Target, universal stress protein: MTILVGYIPTPQGEAALAAATAEARAHGDRVLVVNMSRDDKLVDAHRADGSDLDRLDADLAESGVAHEVRRVEHGTDPAEAILGIIDAESPRMLVIGIRHRSPVGKLLLGSTAQRLLLDASCPVLAVKTG

Starting binder, a nanobody: QVQLVESGGGVVQPGRSLRLSCAASGFTLVFGSMGWYRQAPGKQRELVASIRILGGTTYYADSVKGRFTISRDNSKNTMYLQMNSLKPEDTAVYYCAKESLGRSDDRPDVWGQGTQVTVSS

Folding the sequences together gives this model.
Amino acid sequence: MTILVGYIPTPQGEAALAAATAEARAHGDRVLVVNMSRDDKLVDAHRADGSDLDRLDADLAESGVAHEVRRVEHGTDPAEAILGIIDAESPRMLVIGIRHRSPVGKLLLGSTAQRLLLDASCPVLAVKTG
Amino acid sequence: QVQLVESGGGVVQPGRSLRLSCAASGFTLVFGSMGWYRQAPGKQRELVASIRILGGTTYYADSVKGRFTISRDNSKNTMYLQMNSLKPEDTAVYYCAKESLGRSDDRPDVWGQGTQVTVSS
Repeated sequence: MTILVGYIPTPQGEAALAAATAEARAHGDRVLVVNMSRDDKLVDAHRADGSDLDRLDADLAESGVAHEVRRVEHGTDPAEAILGIIDAESPRMLVIGIRHRSPVGKLLLGSTAQRLLLDASCPVLAVKTG
Repeated sequence: QVQLVESGGGVVQPGRSLRLSCAASGFTLVFGSMGWYRQAPGKQRELVASIRILGGTTYYADSVKGRFTISRDNSKNTMYLQMNSLKPEDTAVYYCAKESLGRSDDRPDVWGQGTQVTVSS
């Protein structure tokens, strides 16, 4: 079985990855990690795509979880990419990180997270820091 | 919500030791790395030491190798910097920082407020 993770290299992204690896370990699932960073928002657009994915892959290998790491194709909307994978591979769960914007109770979701929560055909686990 | 808090700075004489602590809260500390940076007056902030959270691989700047030791206590979500044989040129504000996994620009995404270390007679 597969747990799908939409990953961005942020504290909430790491929290999502940690939750996914723990869930996969508990059930003998594999983890499929997809980079959700957009081309227009990449801090290191030349990041030598191999080096970022190599670091992810190495750490997941060290954690002992069966895994695969994929990149969103250049110019592809991350939500569309993830929804397409859900349709093709039927994962048990999608895990994403979300940011809590305000202590006064307003949760402001980014457009990608909102689309995934509304449109995914599998269960979605939204993970916050804290 | 995510926070790093440094402590343990102070004024010491050359040749003495200090131990800095960095308490982390609001994190799931499994991946990525943590590090100590320092900034002397009029200079750019520089990486002093870092440690990968999974696996524990360490890095040290040449200026501190053999004198400084970075370590973590997973049970307390705390990172330490043991600074031995301190020199006047180690005088700086020391910052704890966290870098999320997969960042390749050497730019931490969370910083502490800093703690002053002054080495003088």

The site spans two helical stretches of the target. One carries Pro11, Glu14, Leu17 and Ala18, just after the loop residues Pro9 and Thr10; the other carries Arg55, Asp59 and Glu62. The nanobody meets this mix of charged and nonpolar groups with all three binding loops, CDR1 to CDR3. Numbering is sequential along each chain and follows no antibody scheme. All structures and binding changes here are computed, and none is measured in the lab.

## Mutant 1: Gly32Arg

Status of Gly32Arg: predicted affinity greatly diminished versus the running best, here the starting binder. Gly32 in CDR1 hydrogen-bonds through its backbone to target Glu14. The mutant has no reliable placement, so its contacts are unknown, but a backbone this close to the target probably leaves little room for arginine.

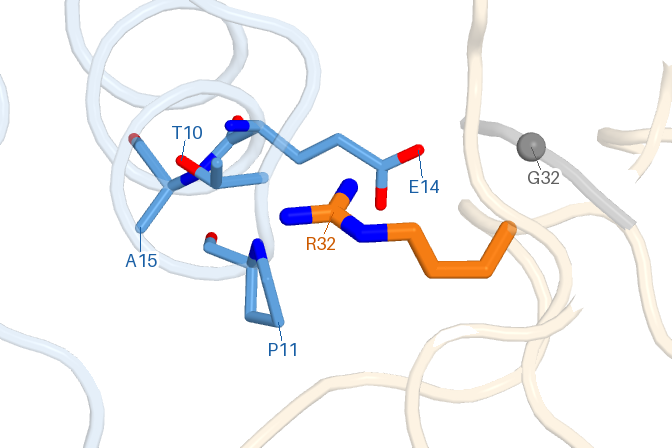
Gly32Arg laid onto the earlier pose near target Pro11 and Glu14, with old side chains gray, new ones orange and target residues blue. Here and below, any dashes link polar atoms that lie close in one sampled model; the discussion ignores those that don't recur across predictions.

## Mutant 2: Leu54Tyr

The Leu54Tyr variant loses much of its predicted affinity. Leu54 in CDR2 rests against target Asp59, Glu62 and Ser63. Where tyrosine would sit is uncertain; its long, rigid ring may fit this helix surface less well than leucine does.

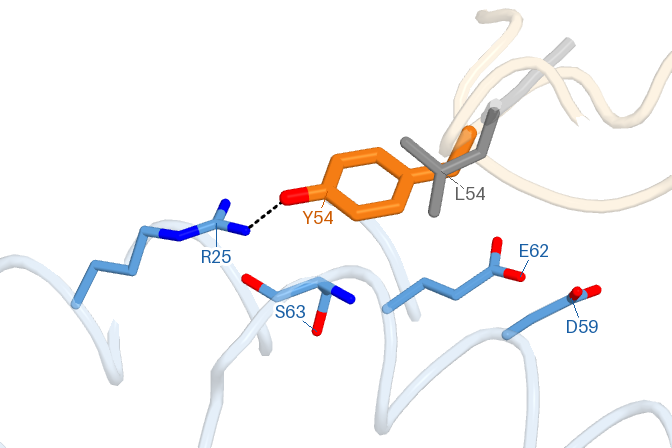
Leu54Tyr with target Arg25, Asp59, Glu62 and Ser63.

## Mutant 3: Lys98Ala + Asp109Thr

Lys98Ala + Asp109Thr is expected to weaken binding sharply. In CDR3, Lys98 forms a salt bridge with target Glu14, while Asp109 touches target Pro11. No dependable complex emerges. Alanine cannot keep the charge pair, a plausible cost, although neither swap is tested alone.

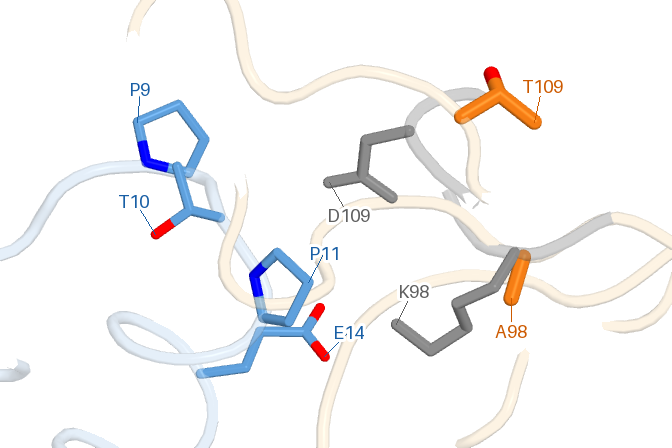
Lys98Ala + Asp109Thr laid onto the earlier pose near target Pro11 and Glu14.

## Mutant 4: Ser100Thr + Arg107Asp

Status of Ser100Thr + Arg107Asp: predicted affinity greatly improved over the running best. Both CDR3 swaps carry forward. Thr100 meets the same target residues as serine, Pro9, Thr10 and Glu14, and binder position 107 makes no lasting contact before or after.

Elsewhere, binder Val2 gains contact with target Pro11 as binder Asp109 loses its packing there. Binder Phe31 reaches target Leu60, and the backbone hydrogen bond of binder Gly32 moves from target Glu14 to Asp59. Threonine's extra methyl may tighten the fit, or the charge reversal may reshape the loop; the two effects cannot be separated.

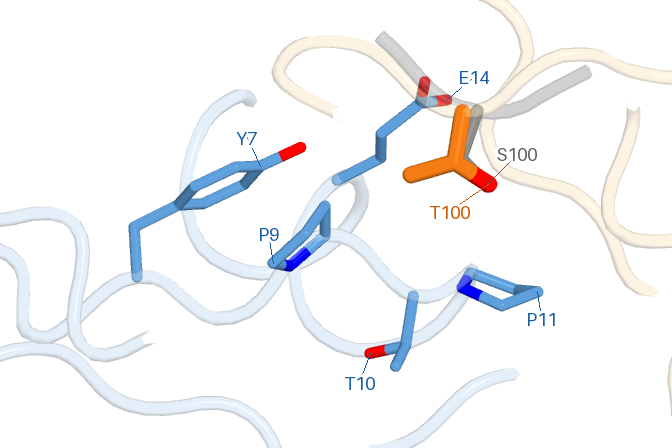
Ser100Thr with target Tyr7, Pro9, Thr10, Pro11 and Glu14.

## Mutant 5: Arg52Met + Asp109Val

The Arg52Met + Asp109Val variant suffers a large loss of modelled affinity. In the running best, Arg52 of CDR2 forms salt bridges with target Asp59 and Glu62, whereas binder Asp109 only grazes target Pro9 and Pro11. The new contacts are unresolved. Neutral methionine would leave both acids without that positive partner, though valine may also contribute.

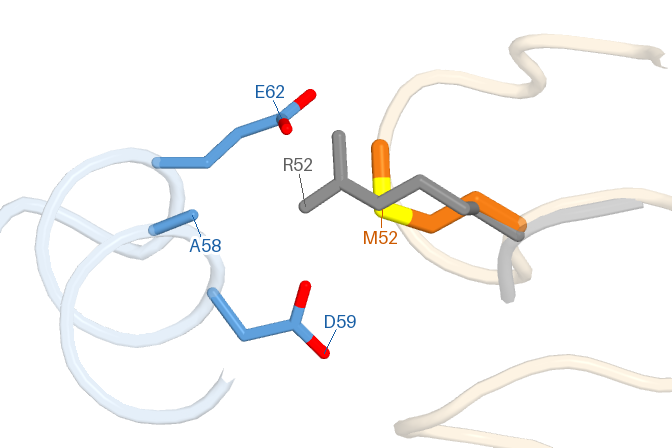
Arg52Met laid onto the earlier pose near target Ala58, Asp59 and Glu62.

## Mutant 6: Gly55Leu

Gly55Leu is expected to weaken binding greatly. Gly55 in CDR2 just brushes target Glu62. Leucine lies against both target Asp59 and Glu62, but binder Arg52 loses its salt bridge to the latter. Covering these acids with a hydrocarbon chain appears to be a poor exchange for a charge pair.

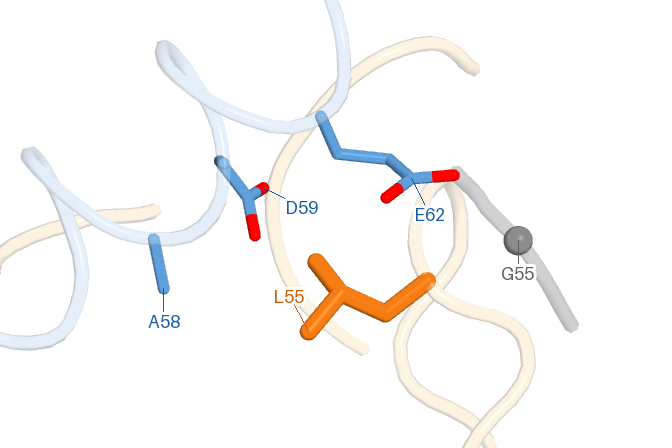
Gly55Leu with target Ala58, Asp59 and Glu62.

## Mutant 7: Lys98Tyr + Leu101Ile

Status of Lys98Tyr + Leu101Ile: computed affinity far below the running best. Binder Lys98 pairs with target Glu14. Leu101 in CDR3 nestles among target Glu14, Arg55, Leu56 and Asp59, with backbone hydrogen bonds to target Tyr7 and Glu14. The mutant cannot be placed with confidence. Tyrosine removes a charge and isoleucine moves a branch next to the bonded backbone, so either could be responsible.

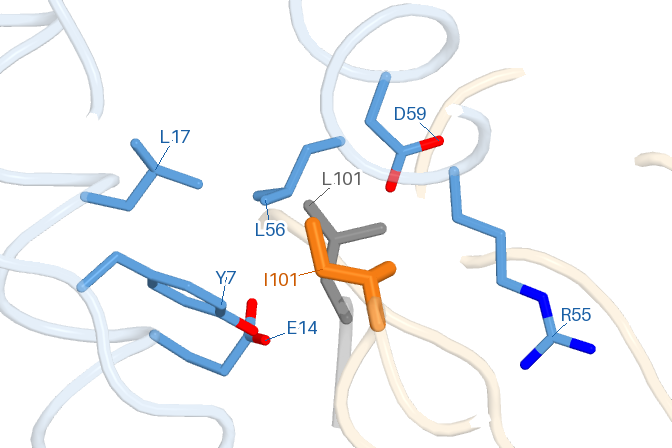
Leu101Ile with target Tyr7, Glu14, Arg55, Leu56 and Asp59.

## Mutant 8: Asp106Ser

The Asp106Ser variant loses a great deal of predicted affinity. Asp106 in CDR3 makes a salt bridge with target Arg55. Serine is shorter and neutral, so the missing carboxylate may be the cause, though there is no trustworthy structure to check.

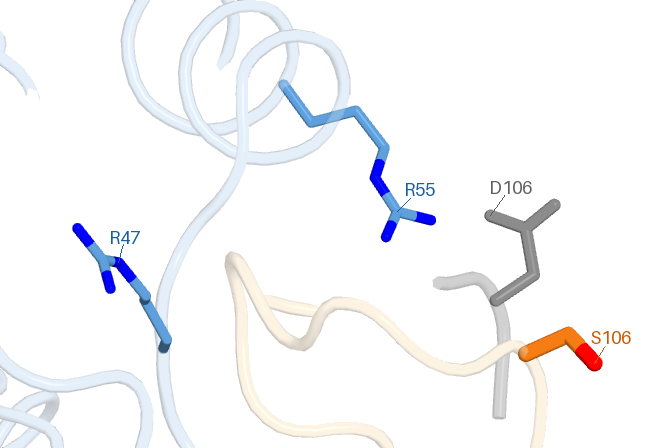
Asp106Ser with target Arg47 and Arg55.

## Mutant 9: Gly55Leu + Asp105Ser

Gly55Leu + Asp105Ser is expected to weaken binding severely. Binder Gly55 lies at the edge of target Glu62, and Asp105 in CDR3 makes a backbone hydrogen bond to target Arg55. The resulting geometry is uncertain. Since Gly55Leu fares very poorly alone, this pair says little about Asp105Ser.

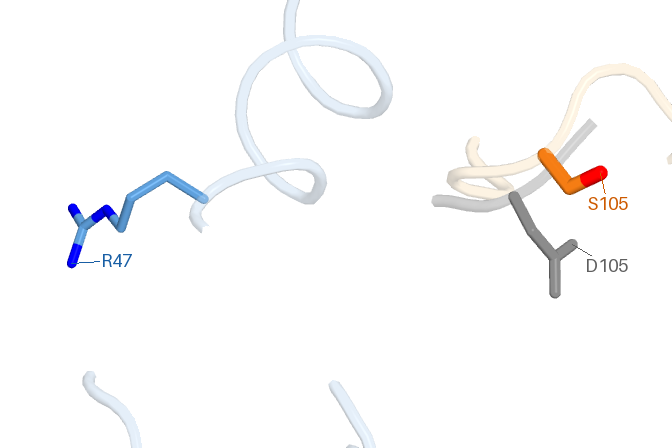
Asp105Ser with target Arg47.

## Mutant 10: Arg52His + Gly55Pro

Status of Arg52His + Gly55Pro: predicted affinity steeply diminished versus the running best. Binder Arg52 bridges target Asp59 and Glu62, with binder Gly55 close by. Histidine is shorter and mostly uncharged, while proline restricts a previously flexible backbone. Either could disturb CDR2, but no clear binding mode emerges to tell them apart.

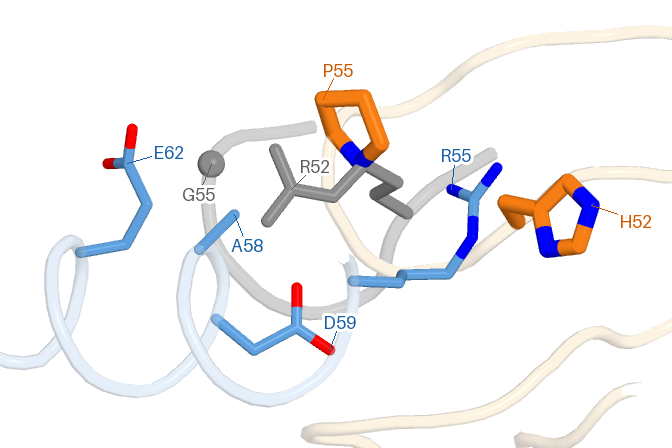
Arg52His + Gly55Pro with target Arg55, Ala58, Asp59 and Glu62.

## Mutant 11: Asp106Thr

The Asp106Thr variant gives up much of its computed affinity. The salt bridge from binder Asp106 to target Arg55 disappears, and threonine finds no stable contact in its place. Together with the serine result, this suggests that a hydroxyl cannot stand in for the carboxylate here.

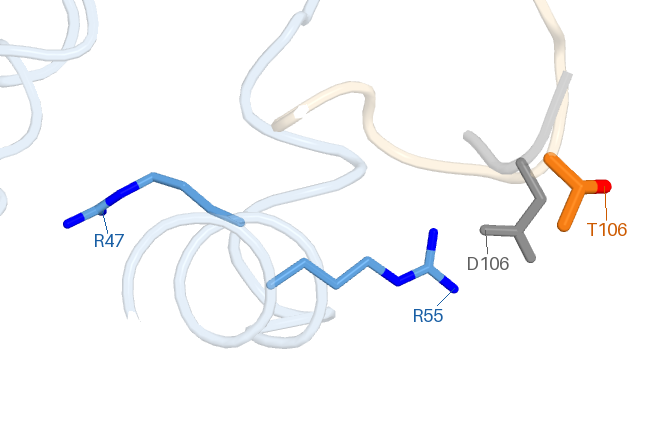
Asp106Thr with target Arg47 and Arg55.

## Mutant 12: Ser104Tyr

Ser104Tyr is expected to make binding much weaker. Ser104 in CDR3 sits against target Leu42. An aromatic ring might seem a natural partner for leucine, yet the mutant finds no convincing position. The space may be too tight for so large a side chain.

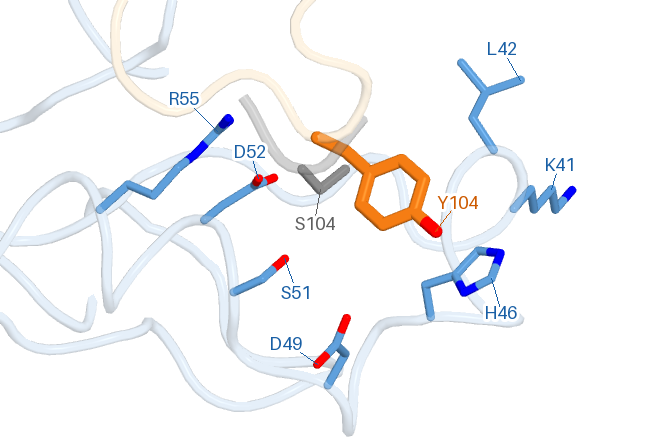
Ser104Tyr with target Lys41, Leu42, His46, Asp52 and Arg55.

## Mutant 13: Thr100Leu + Leu101Asp

Status of Thr100Leu + Leu101Asp: modelled affinity greatly diminished versus the running best. Binder Thr100 contacts target Pro9, Thr10 and Glu14, and binder Leu101 lies between target Glu14 and Asp59. The new arrangement is unknown. Aspartate would probably be repelled by those acids, and leucine at 100 might fit poorly, but neither effect is isolated.

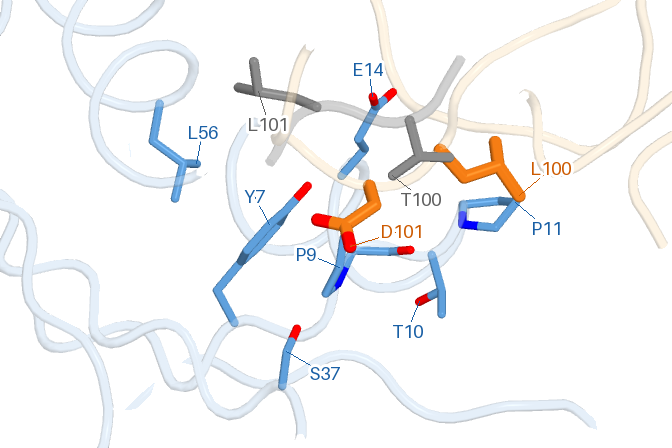
Thr100Leu + Leu101Asp laid onto the earlier pose near target Tyr7, Pro9, Glu14 and Leu56.

## Mutant 14: Phe31Tyr

The Phe31Tyr variant loses heavily in predicted affinity. Phe31 in CDR1 spans both target helices, touching Leu17, Ala18, Asp59 and Leu60. Tyrosine adds only a hydroxyl, yet yields no reliable complex. That polar group may be crowded, or lack a hydrogen-bond partner, in this mostly nonpolar patch.

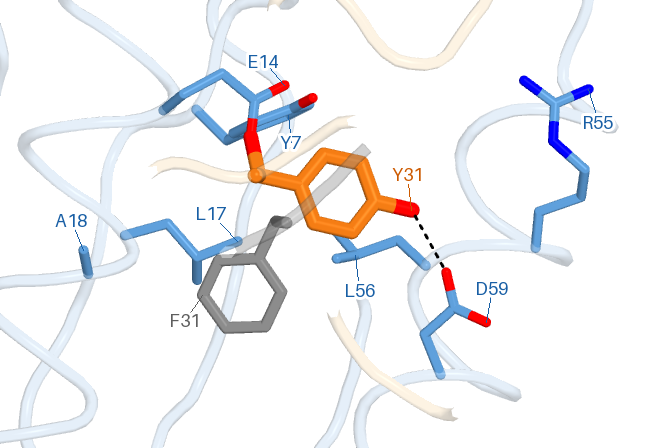
Phe31Tyr with target Leu17, Ala18, Leu56 and Asp59.

## Mutant 15: Gly32His

Gly32His is expected to weaken binding greatly. The backbone of binder Gly32 now hydrogen-bonds to target Asp59. Histidine, like arginine earlier, leaves the complex poorly defined, consistent with a position that has no room for bulk.

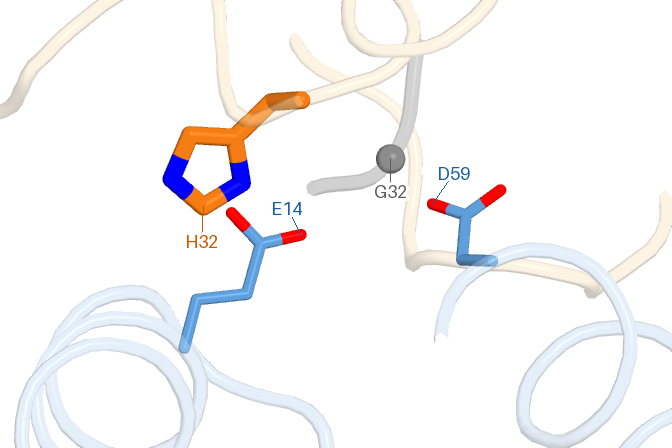
Gly32His laid onto the earlier pose near target Glu14 and Asp59.

## Mutant 16: Thr100Ile

Status of Thr100Ile: predicted affinity improved over the running best, and the swap is kept. Binder Ile100 retains threonine's contacts with target Pro9, Thr10 and Glu14 and adds Pro11. Isoleucine branches at the same carbon as threonine but is larger and nonpolar, which likely suits the two proline rings.

Binder Glu99 and Asp106 both lose their salt bridges to target Arg55. The Asp106 bridge thus seems dispensable here, and contacts alone do not fully explain why replacing that residue is so costly.

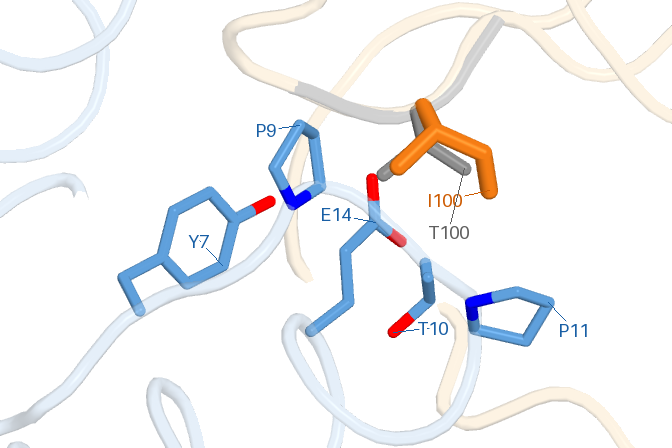
Thr100Ile with target Tyr7, Pro9, Thr10, Pro11 and Glu14.

## What this target wants

The overall best is the starting binder with Ser100Ile + Arg107Asp. It is predicted to bind far better than the start, with moderate confidence in the modelled interface.

Its sequence: QVQLVESGGGVVQPGRSLRLSCAASGFTLVFGSMGWYRQAPGKQRELVASIRILGGTTYYADSVKGRFTISRDNSKNTMYLQMNSLKPEDTAVYYCAKEILGRSDDDPDVWGQGTQVTVSS

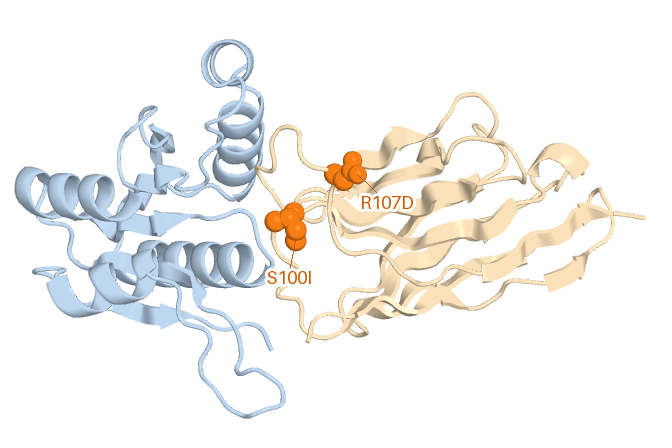
The whole final complex, target pale blue and binder pale orange, with the side chains changed by Ser100Ile + Arg107Asp as orange spheres.

The predictions favor closely fitted nonpolar side chains on the binder: Phe31 and Leu101 across the two target helices, Leu54 along the second, and Ile100 against the prolines. They also favor positive partners for the target's acids, with binder Lys98 facing target Glu14 and binder Arg52 facing target Asp59. The case for Arg52, Lys98 and Leu101 rests on contacts and paired swaps, and binder Asp107 is retained without separate evidence of benefit.

Around this core, the predictions favor keeping binder Gly32, Gly55 and Ser104 small and Asp106 acidic. They argue against tyrosine at binder position 31 or 54, and against bulk that adds contact at the expense of a salt bridge to the target's acids.